The target is an ABM domain-containing protein.

Target sequence: MSQRVVLIVDWVAKAGQAHAVRQYLKTMVPLTHQEPGNLQYDVLEDPENENAFVLYEVYKDQAGFEAHCSSDYFKANVLEGALPLLEKRERRILHPAKGV

Starting nanobody, numbered sequentially along the chain: EVQLVESGGGLVQAGGSLRLSCAASGSYLFRGYSRWYRQAPGKQRELVASIDDRGSTKYVDSVKGRFTISRDNAENTLYLQMNSLKPEDTAVYYCWDFDPYYSGNLYWGQGTQVTVSS

In silico complex, binder last:
Amino acid sequence: MSQRVVLIVDWVAKAGQAHAVRQYLKTMVPLTHQEPGNLQYDVLEDPENENAFVLYEVYKDQAGFEAHCSSDYFKANVLEGALPLLEKRERRILHPAKGV
Amino acid sequence: EVQLVESGGGLVQAGGSLRLSCAASGSYLFRGYSRWYRQAPGKQRELVASIDDRGSTKYVDSVKGRFTISRDNAENTLYLQMNSLKPEDTAVYYCWDFDPYYSGNLYWGQGTQVTVSS
Repeated sequence: MSQRVVLIVDWVAKAGQAHAVRQYLKTMVPLTHQEPGNLQYDVLEDPENENAFVLYEVYKDQAGFEAHCSSDYFKANVLEGALPLLEKRERRILHPAKGV
Repeated sequence: EVQLVESGGGLVQAGGSLRLSCAASGSYLFRGYSRWYRQAPGKQRELVASIDDRGSTKYVDSVKGRFTISRDNAENTLYLQMNSLKPEDTAVYYCWDFDPYYSGNLYWGQGTQVTVSS
């Protein structure tokens, strides 16, 4: 059975790298929104830490999530672009709670 | 937490061969993006070899034709085959993995020493 795939992703930029990281995320937003399987892609900032971002992502199913991760723009902007500028990236994969 | 552990390092004569292995704890699979880095004394850590989620490989010029990165899904192990070793290859070798299809976290191994004597 298909379930929505929900991601909470913490990104922490290295000191002095937040602006560059933001530019990679700025590129990712419209591309991700165009994916048939993407339902939400929010880039959130932490008002108490200029280097911290939280990505809130929702995909309609596992296939939609995997399509996002396999895209050429994910490789270019996340793997090759932003990851070298981060001191931390941690992701939680969640599903909608049953019975609520 | 996933931990990566390298093995297969050691002392070898110039011209010799070593095969490094990187094993992951638990049920973690090497299906995404895997890399080997090395760090020589007094130098910055440098990329040596990479393999992407489609199996395409890349190498730094100084090791092309001598080193081969691979992974074995049956054994769930990342490898670096190092042939025709030179003293300049002496370094601590680290495995690195990033699988956006699974955890989406960056993982580093603790490193294994490779020493190539003249």

All structures and outcomes here are computed predictions, so real binding may differ.

## Variant 1: S103G/G104Q

In terms of target binding, S103G/G104Q presumably makes the nanobody superior to the starting design. In CDR3, Gly103 keeps the serine's backbone hydrogen bond to target Arg91. Position 104 trades a backbone bond to target Arg89 for packing and a hydrogen bond at Ile93, further along that strand. Neighboring contacts also rearrange, so neither mutation can be credited alone. This becomes the reference.

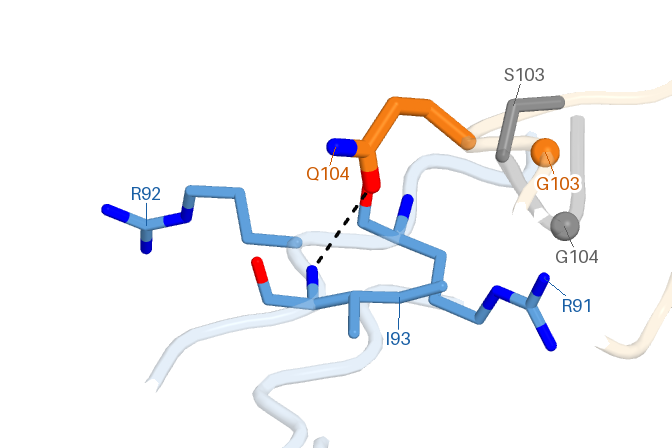
S103G/G104Q near target Arg91, Arg92 and Ile93, with the old binder laid onto the new pose (old side chains gray, new orange, target residues blue). Dashes in these pictures mark polar contacts in a single prediction; the text follows the consensus of the predictions, so the two can differ.

## Variant 2: F98Q/N105Q

Predicted binding with F98Q/N105Q worsens sharply, and the model cannot place the binder reliably. In the reference, CDR3's Phe98 lies against target Phe74, Leu79, Leu83 and Arg89, while Asn105 only grazes the strand. Putting polar glutamine on that largely hydrophobic patch is the likelier problem, though the mutations come together. The reference stays.

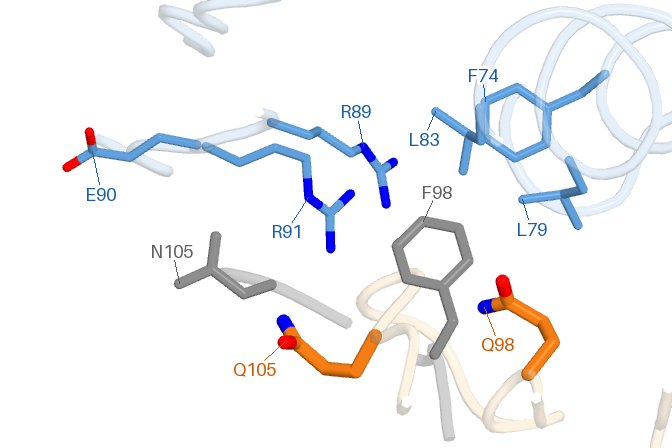
F98Q/N105Q with target Phe74, Leu79, Leu83 and Arg89 through Arg91.

## Variant 3: P100Y/Y101S

Introducing P100Y/Y101S greatly lowers predicted affinity and leaves the docking uncertain. Binder Pro100 had rested on target Cys69 and Phe74, with a backbone bond to Arg91, and Tyr101 on target Glu66, Cys69 and Ser70. Tyrosine may crowd position 100, while serine offers little surface at 101. Both are discarded.

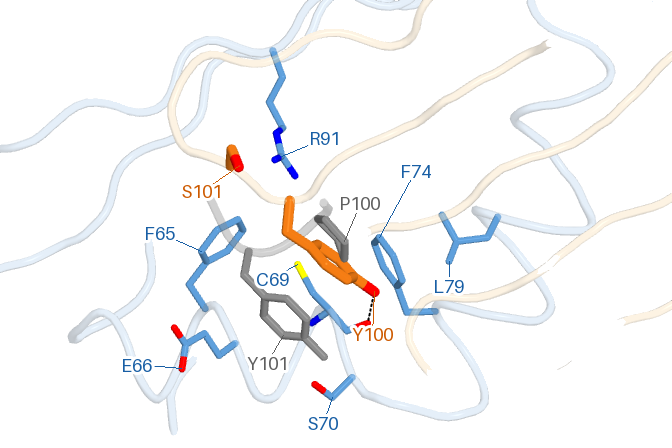
P100Y/Y101S with target residues including Glu66, Cys69, Phe74 and Arg91.

## Variant 4: R35Y/P100A

Should the binder carry R35Y/P100A, its affinity is expected to rise substantially. In CDR1, Arg35 hardly reached target Leu79, whereas Tyr35 sits against it, plausibly a better match for a hydrophobic side chain. Ala100 keeps target Cys69 but gives up Phe74 and the Arg91 bond.

The pose also shifts. Framework Tyr37 now bonds to the backbone of target Leu79 and contacts Pro84, and framework Gln39 bonds to target Lys14, while binder Arg54 loses its salt bridge to target Asp72. The gain belongs to the pair, which forms the new reference.

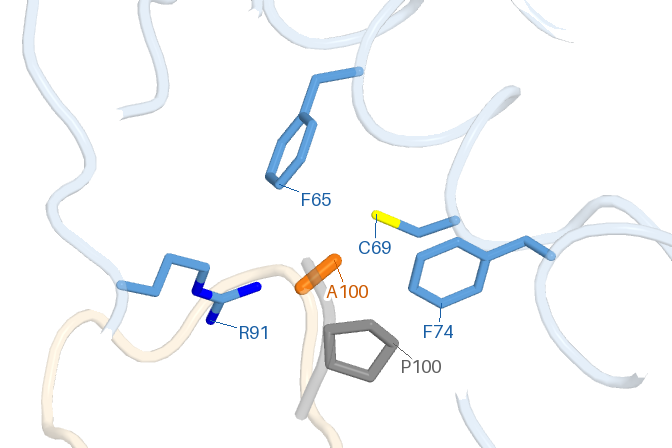
P100A with target Phe65, Cys69, Phe74 and Arg91.

## Variant 5: G103S

As a binder, the G103S variant is presumably far inferior to the reference. Gly103 only brushes target Arg91, while the restored serine contacts Arg92 and bonds to the Ile93 backbone. However, binder Tyr33 leaves target Lys75, binder Lys58 moves near that like charge, and framework Gln39 and Gln44 lose their partners. Glycine may allow a loop shape that seats the whole binder better, and it stays.

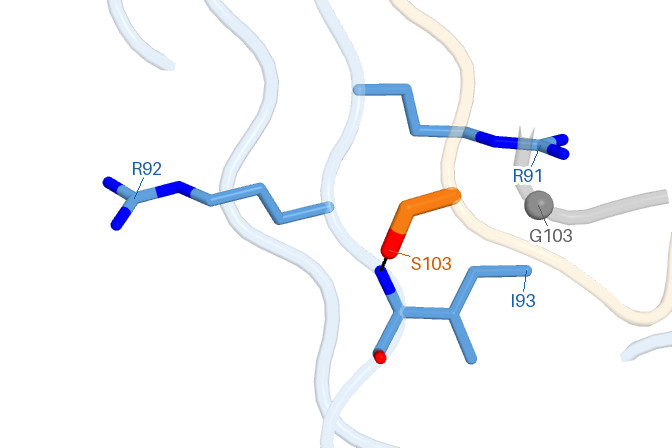
G103S with target Arg91, Arg92 and Ile93.

## Variant 6: F98M/Y101H

Modelled binding with F98M/Y101H deteriorates badly, with no dependable placement. Binder Phe98 had covered target Cys69, Phe74 and Leu79, and Tyr101 had hydrogen-bonded to target Glu66. Methionine is hydrophobic but lacks a flat ring, and histidine has less reach than tyrosine. Either could matter, and neither is kept.

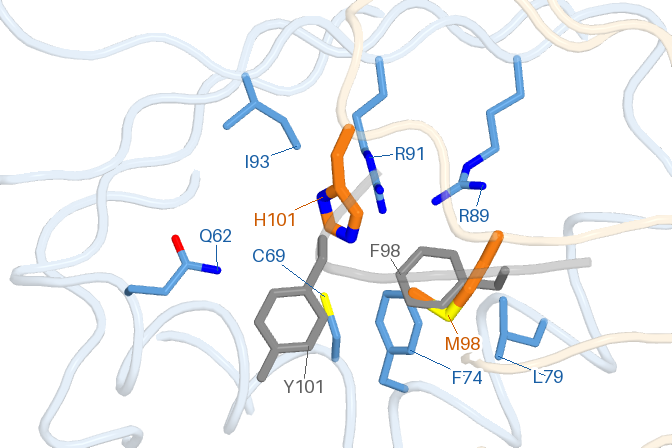
F98M/Y101H with target residues including Cys69, Phe74, Leu79 and Arg91.

## Variant 7: D52E/Q104P

Introducing D52E/Q104P raises predicted affinity. In CDR2, Asp52 has no stable partner in the reference, but the longer Glu52 forms a salt bridge with target Lys75. Position 104 makes no lasting contact before or after, so any effect of proline is probably on loop shape. Framework Arg45 and Trp108 gain contacts with target Pro84, while binder Tyr101 and Tyr102 lose hydrogen bonds. Both mutations enter the reference, their separate contributions unknown.

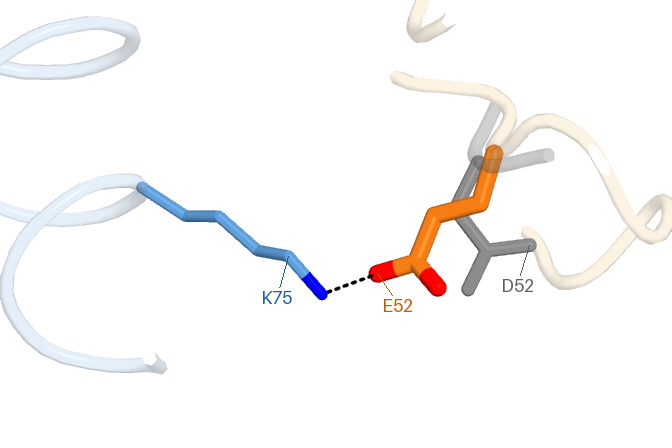
D52E with target Lys75.

## Variant 8: Y101P

With Y101P in the binder, expected affinity falls steeply. Both residues merely skim the target around Glu66, Arg91 and Ile93, yet binder Arg45 and Trp108 lose their Pro84 contacts. Proline's restricted backbone may distort CDR3 and disturb the framework's fit. Tyr101 is retained.

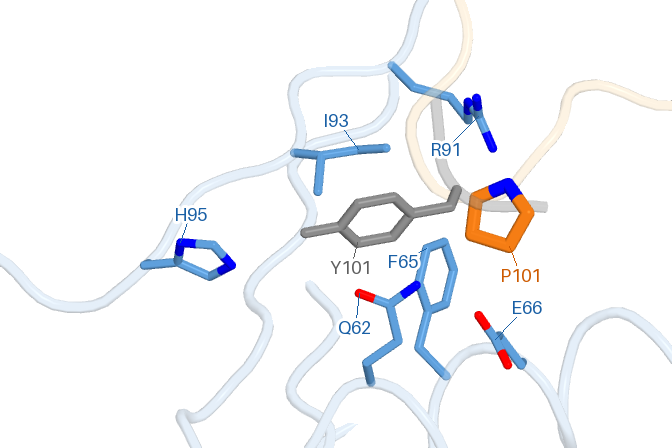
Y101P with target residues including Phe65, Glu66, Arg91 and Ile93.

## Variant 9: Y101L/Y107E

For target binding, Y101L/Y107E presumably leaves the nanobody far below the reference, and no credible complex emerges. Binder Tyr101 has little contact to lose, but Tyr107 in CDR3 lies along target Lys88 and Glu90 and hydrogen-bonds to the latter. Glutamate would remove that ring and set a negative charge beside Glu90, a plausible but unisolated cause. The pair is dropped.

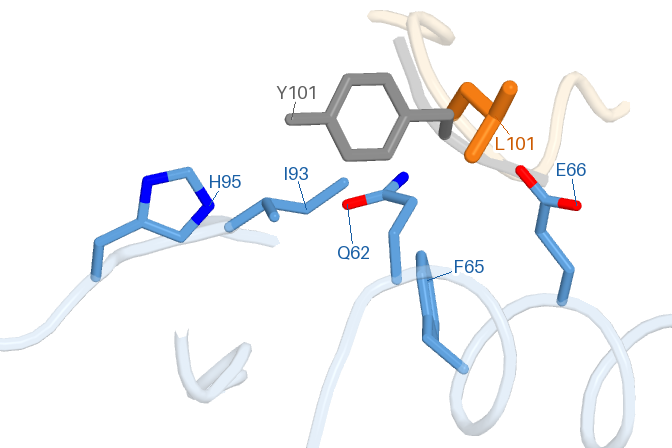
Y101L with target Gln62, Phe65, Glu66, Ile93 and His95.

## Variant 10: D99N/A100P

Binding with D99N/A100P is predicted to weaken greatly, and the pose becomes unreliable. Binder Asp99 had bonded through its backbone to target Arg91, and Ala100 had touched target Cys69. Asparagine could make the same backbone bond, so the lost charge or the returning proline's rigidity may be responsible. The reference is unchanged.

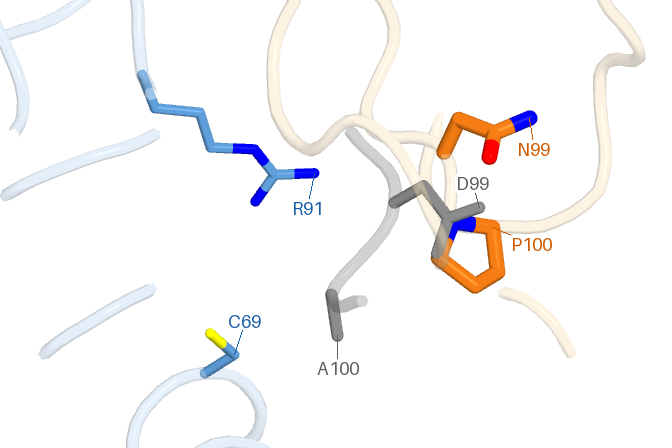
D99N/A100P near target Cys69 and Arg91, with the variant laid onto the earlier design's pose.

## Variant 11: D99G

Introducing D99G alone cuts predicted affinity heavily, again without a trustworthy pose. Aspartate's bond to target Arg91 uses its backbone, so the contacts do not directly explain this. Its side chain may help organize CDR3, or its charge may suit the arginine-rich target strand. Asp99 stays.

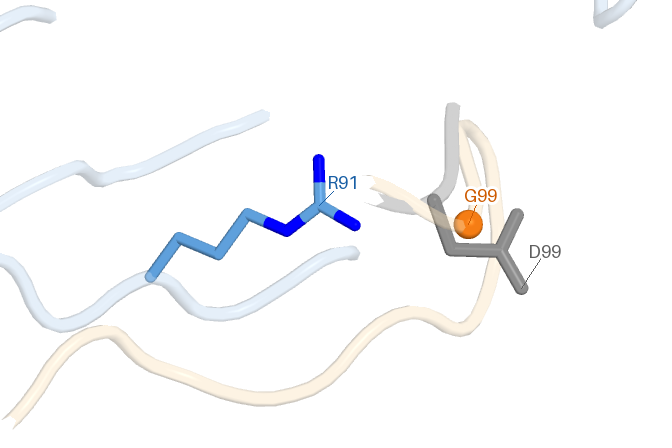
D99G with target Arg91.

## Variant 12: Y35W

If the binder carries Y35W, its affinity is expected to plunge, and the model settles on no clear arrangement. Tyr35 fits against target Leu79, and tryptophan's larger ring system may be too bulky there. The reference keeps tyrosine.

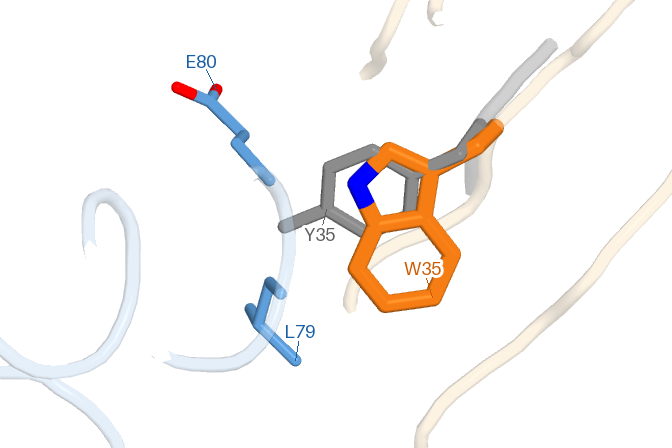
Y35W with target Leu79 and Glu80.

## Variant 13: A100F/N105I

In binding terms, A100F/N105I presumably makes the design much poorer than the reference, with its position unresolved. Binder Ala100 had nestled against target Cys69, while Asn105 contacted target Glu90 and bonded to the Arg91 backbone. Phenylalanine may crowd position 100, as suspected for tyrosine, and isoleucine's side chain cannot hydrogen-bond. Neither is carried forward.

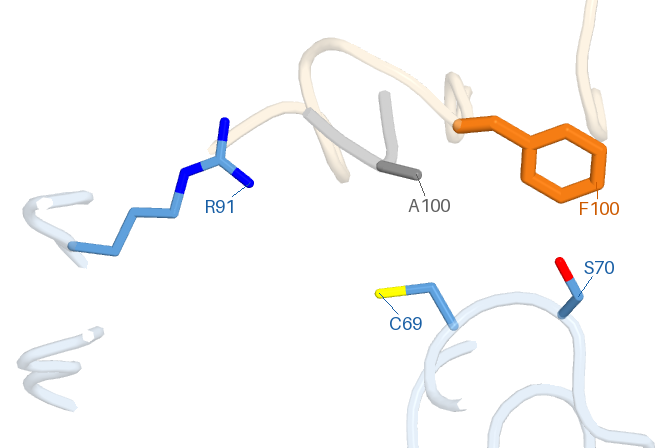
A100F with target Cys69, Ser70 and Arg91.

## Variant 14: Y101R

Computed binding with Y101R improves. Like the tyrosine before it, Arg101 makes only glancing contact, here with target Gln62 and Glu66. A positive charge near Glu66 could help, but no salt bridge appears, so the contacts leave the gain unexplained. This is the new reference.

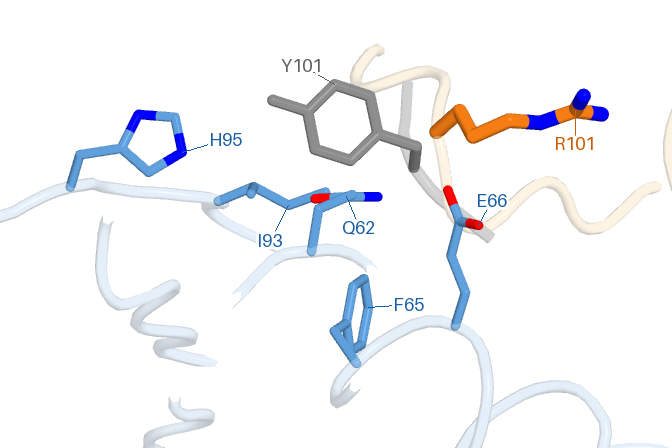
Y101R with target Gln62, Phe65, Glu66, Ile93 and His95.

## Variant 15: Y35M/F98L

Introducing Y35M/F98L markedly reduces predicted affinity. Met35 still meets target Leu79, but Leu98 keeps only Phe74, losing Cys69 and Leu79. Binder Tyr33 gains contact with Leu79, while framework Gln39 and Arg45 lose hydrogen bonds. Hydrophobicity alone seems insufficient, and ring shape may matter at one or both positions. Both aromatics stay.

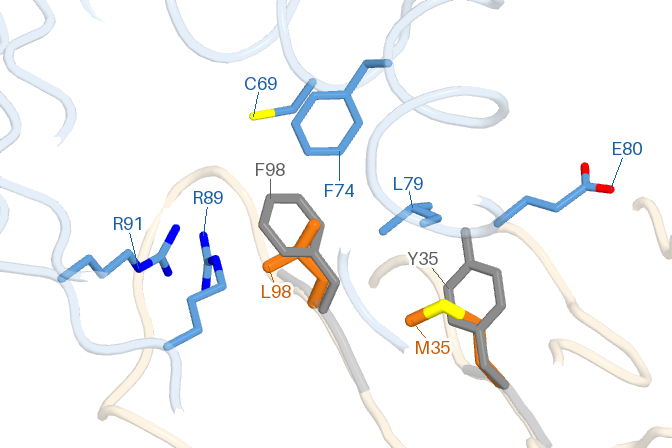
Y35M/F98L with target residues including Cys69, Phe74 and Leu79.

## Variant 16: K58Y

Should the binder carry K58Y, predicted affinity drops sharply and the docking becomes doubtful. Lys58 in CDR2 forms a salt bridge with target Glu80, which neutral tyrosine cannot reproduce. That loss is the likely cause, and lysine is kept.

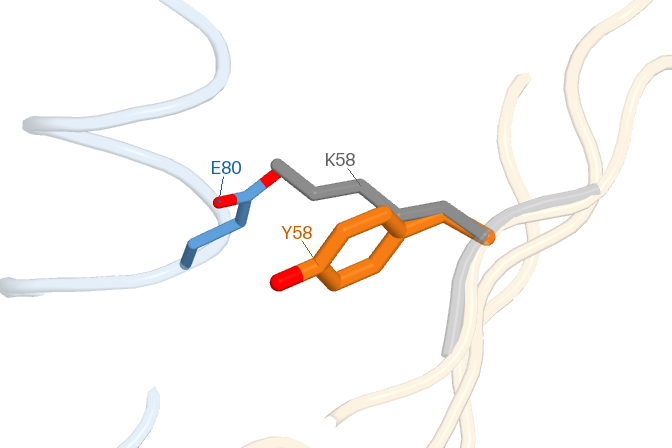
K58Y near target Glu80, with the variant laid onto the earlier design's pose.

## What the predictions favor

The best design is variant 14, which carries R35Y/D52E/P100A/Y101R/S103G/G104P. It has a confidently modelled interface and is predicted to bind far better than the start.

Final sequence: EVQLVESGGGLVQAGGSLRLSCAASGSYLFRGYSYWYRQAPGKQRELVASIEDRGSTKYVDSVKGRFTISRDNAENTLYLQMNSLKPEDTAVYYCWDFDARYGPNLYWGQGTQVTVSS

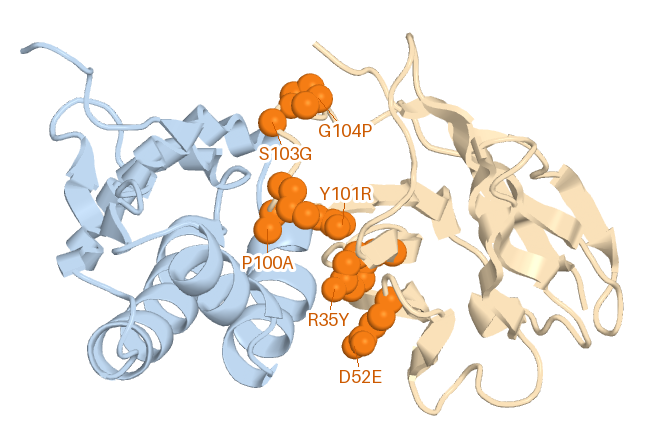
The final complex, with the target pale blue, the binder pale orange and side chains that differ from the start as orange spheres.

The predictions favor aromatic cover for the target's hydrophobic helical surface: binder Phe98 over Cys69, Phe74 and Leu79, and Tyr35 against Leu79, with a small Ala100 beside Cys69. Binder Trp96, Trp108, Tyr37 and Arg45 extend the interface across target Leu83 and Pro84.

Nearby charges call for complementary partners, with binder Glu52 meeting target Lys75 and binder Lys58 meeting target Glu80. Along the target strand, binder Asp99 and Asn105 hydrogen-bond to Arg91, and Tyr107 to Glu90. Gly103 and Arg101 are also preferred in the binder, despite little direct contact.

The single mutations argue against tryptophan at binder position 35, tyrosine at 58, glycine at 99, proline at 101 and serine at 103. With less certainty, since they were only tried in pairs, the predictions also advise against replacing Phe98, Asn105 or Tyr107, or putting a large ring at 100.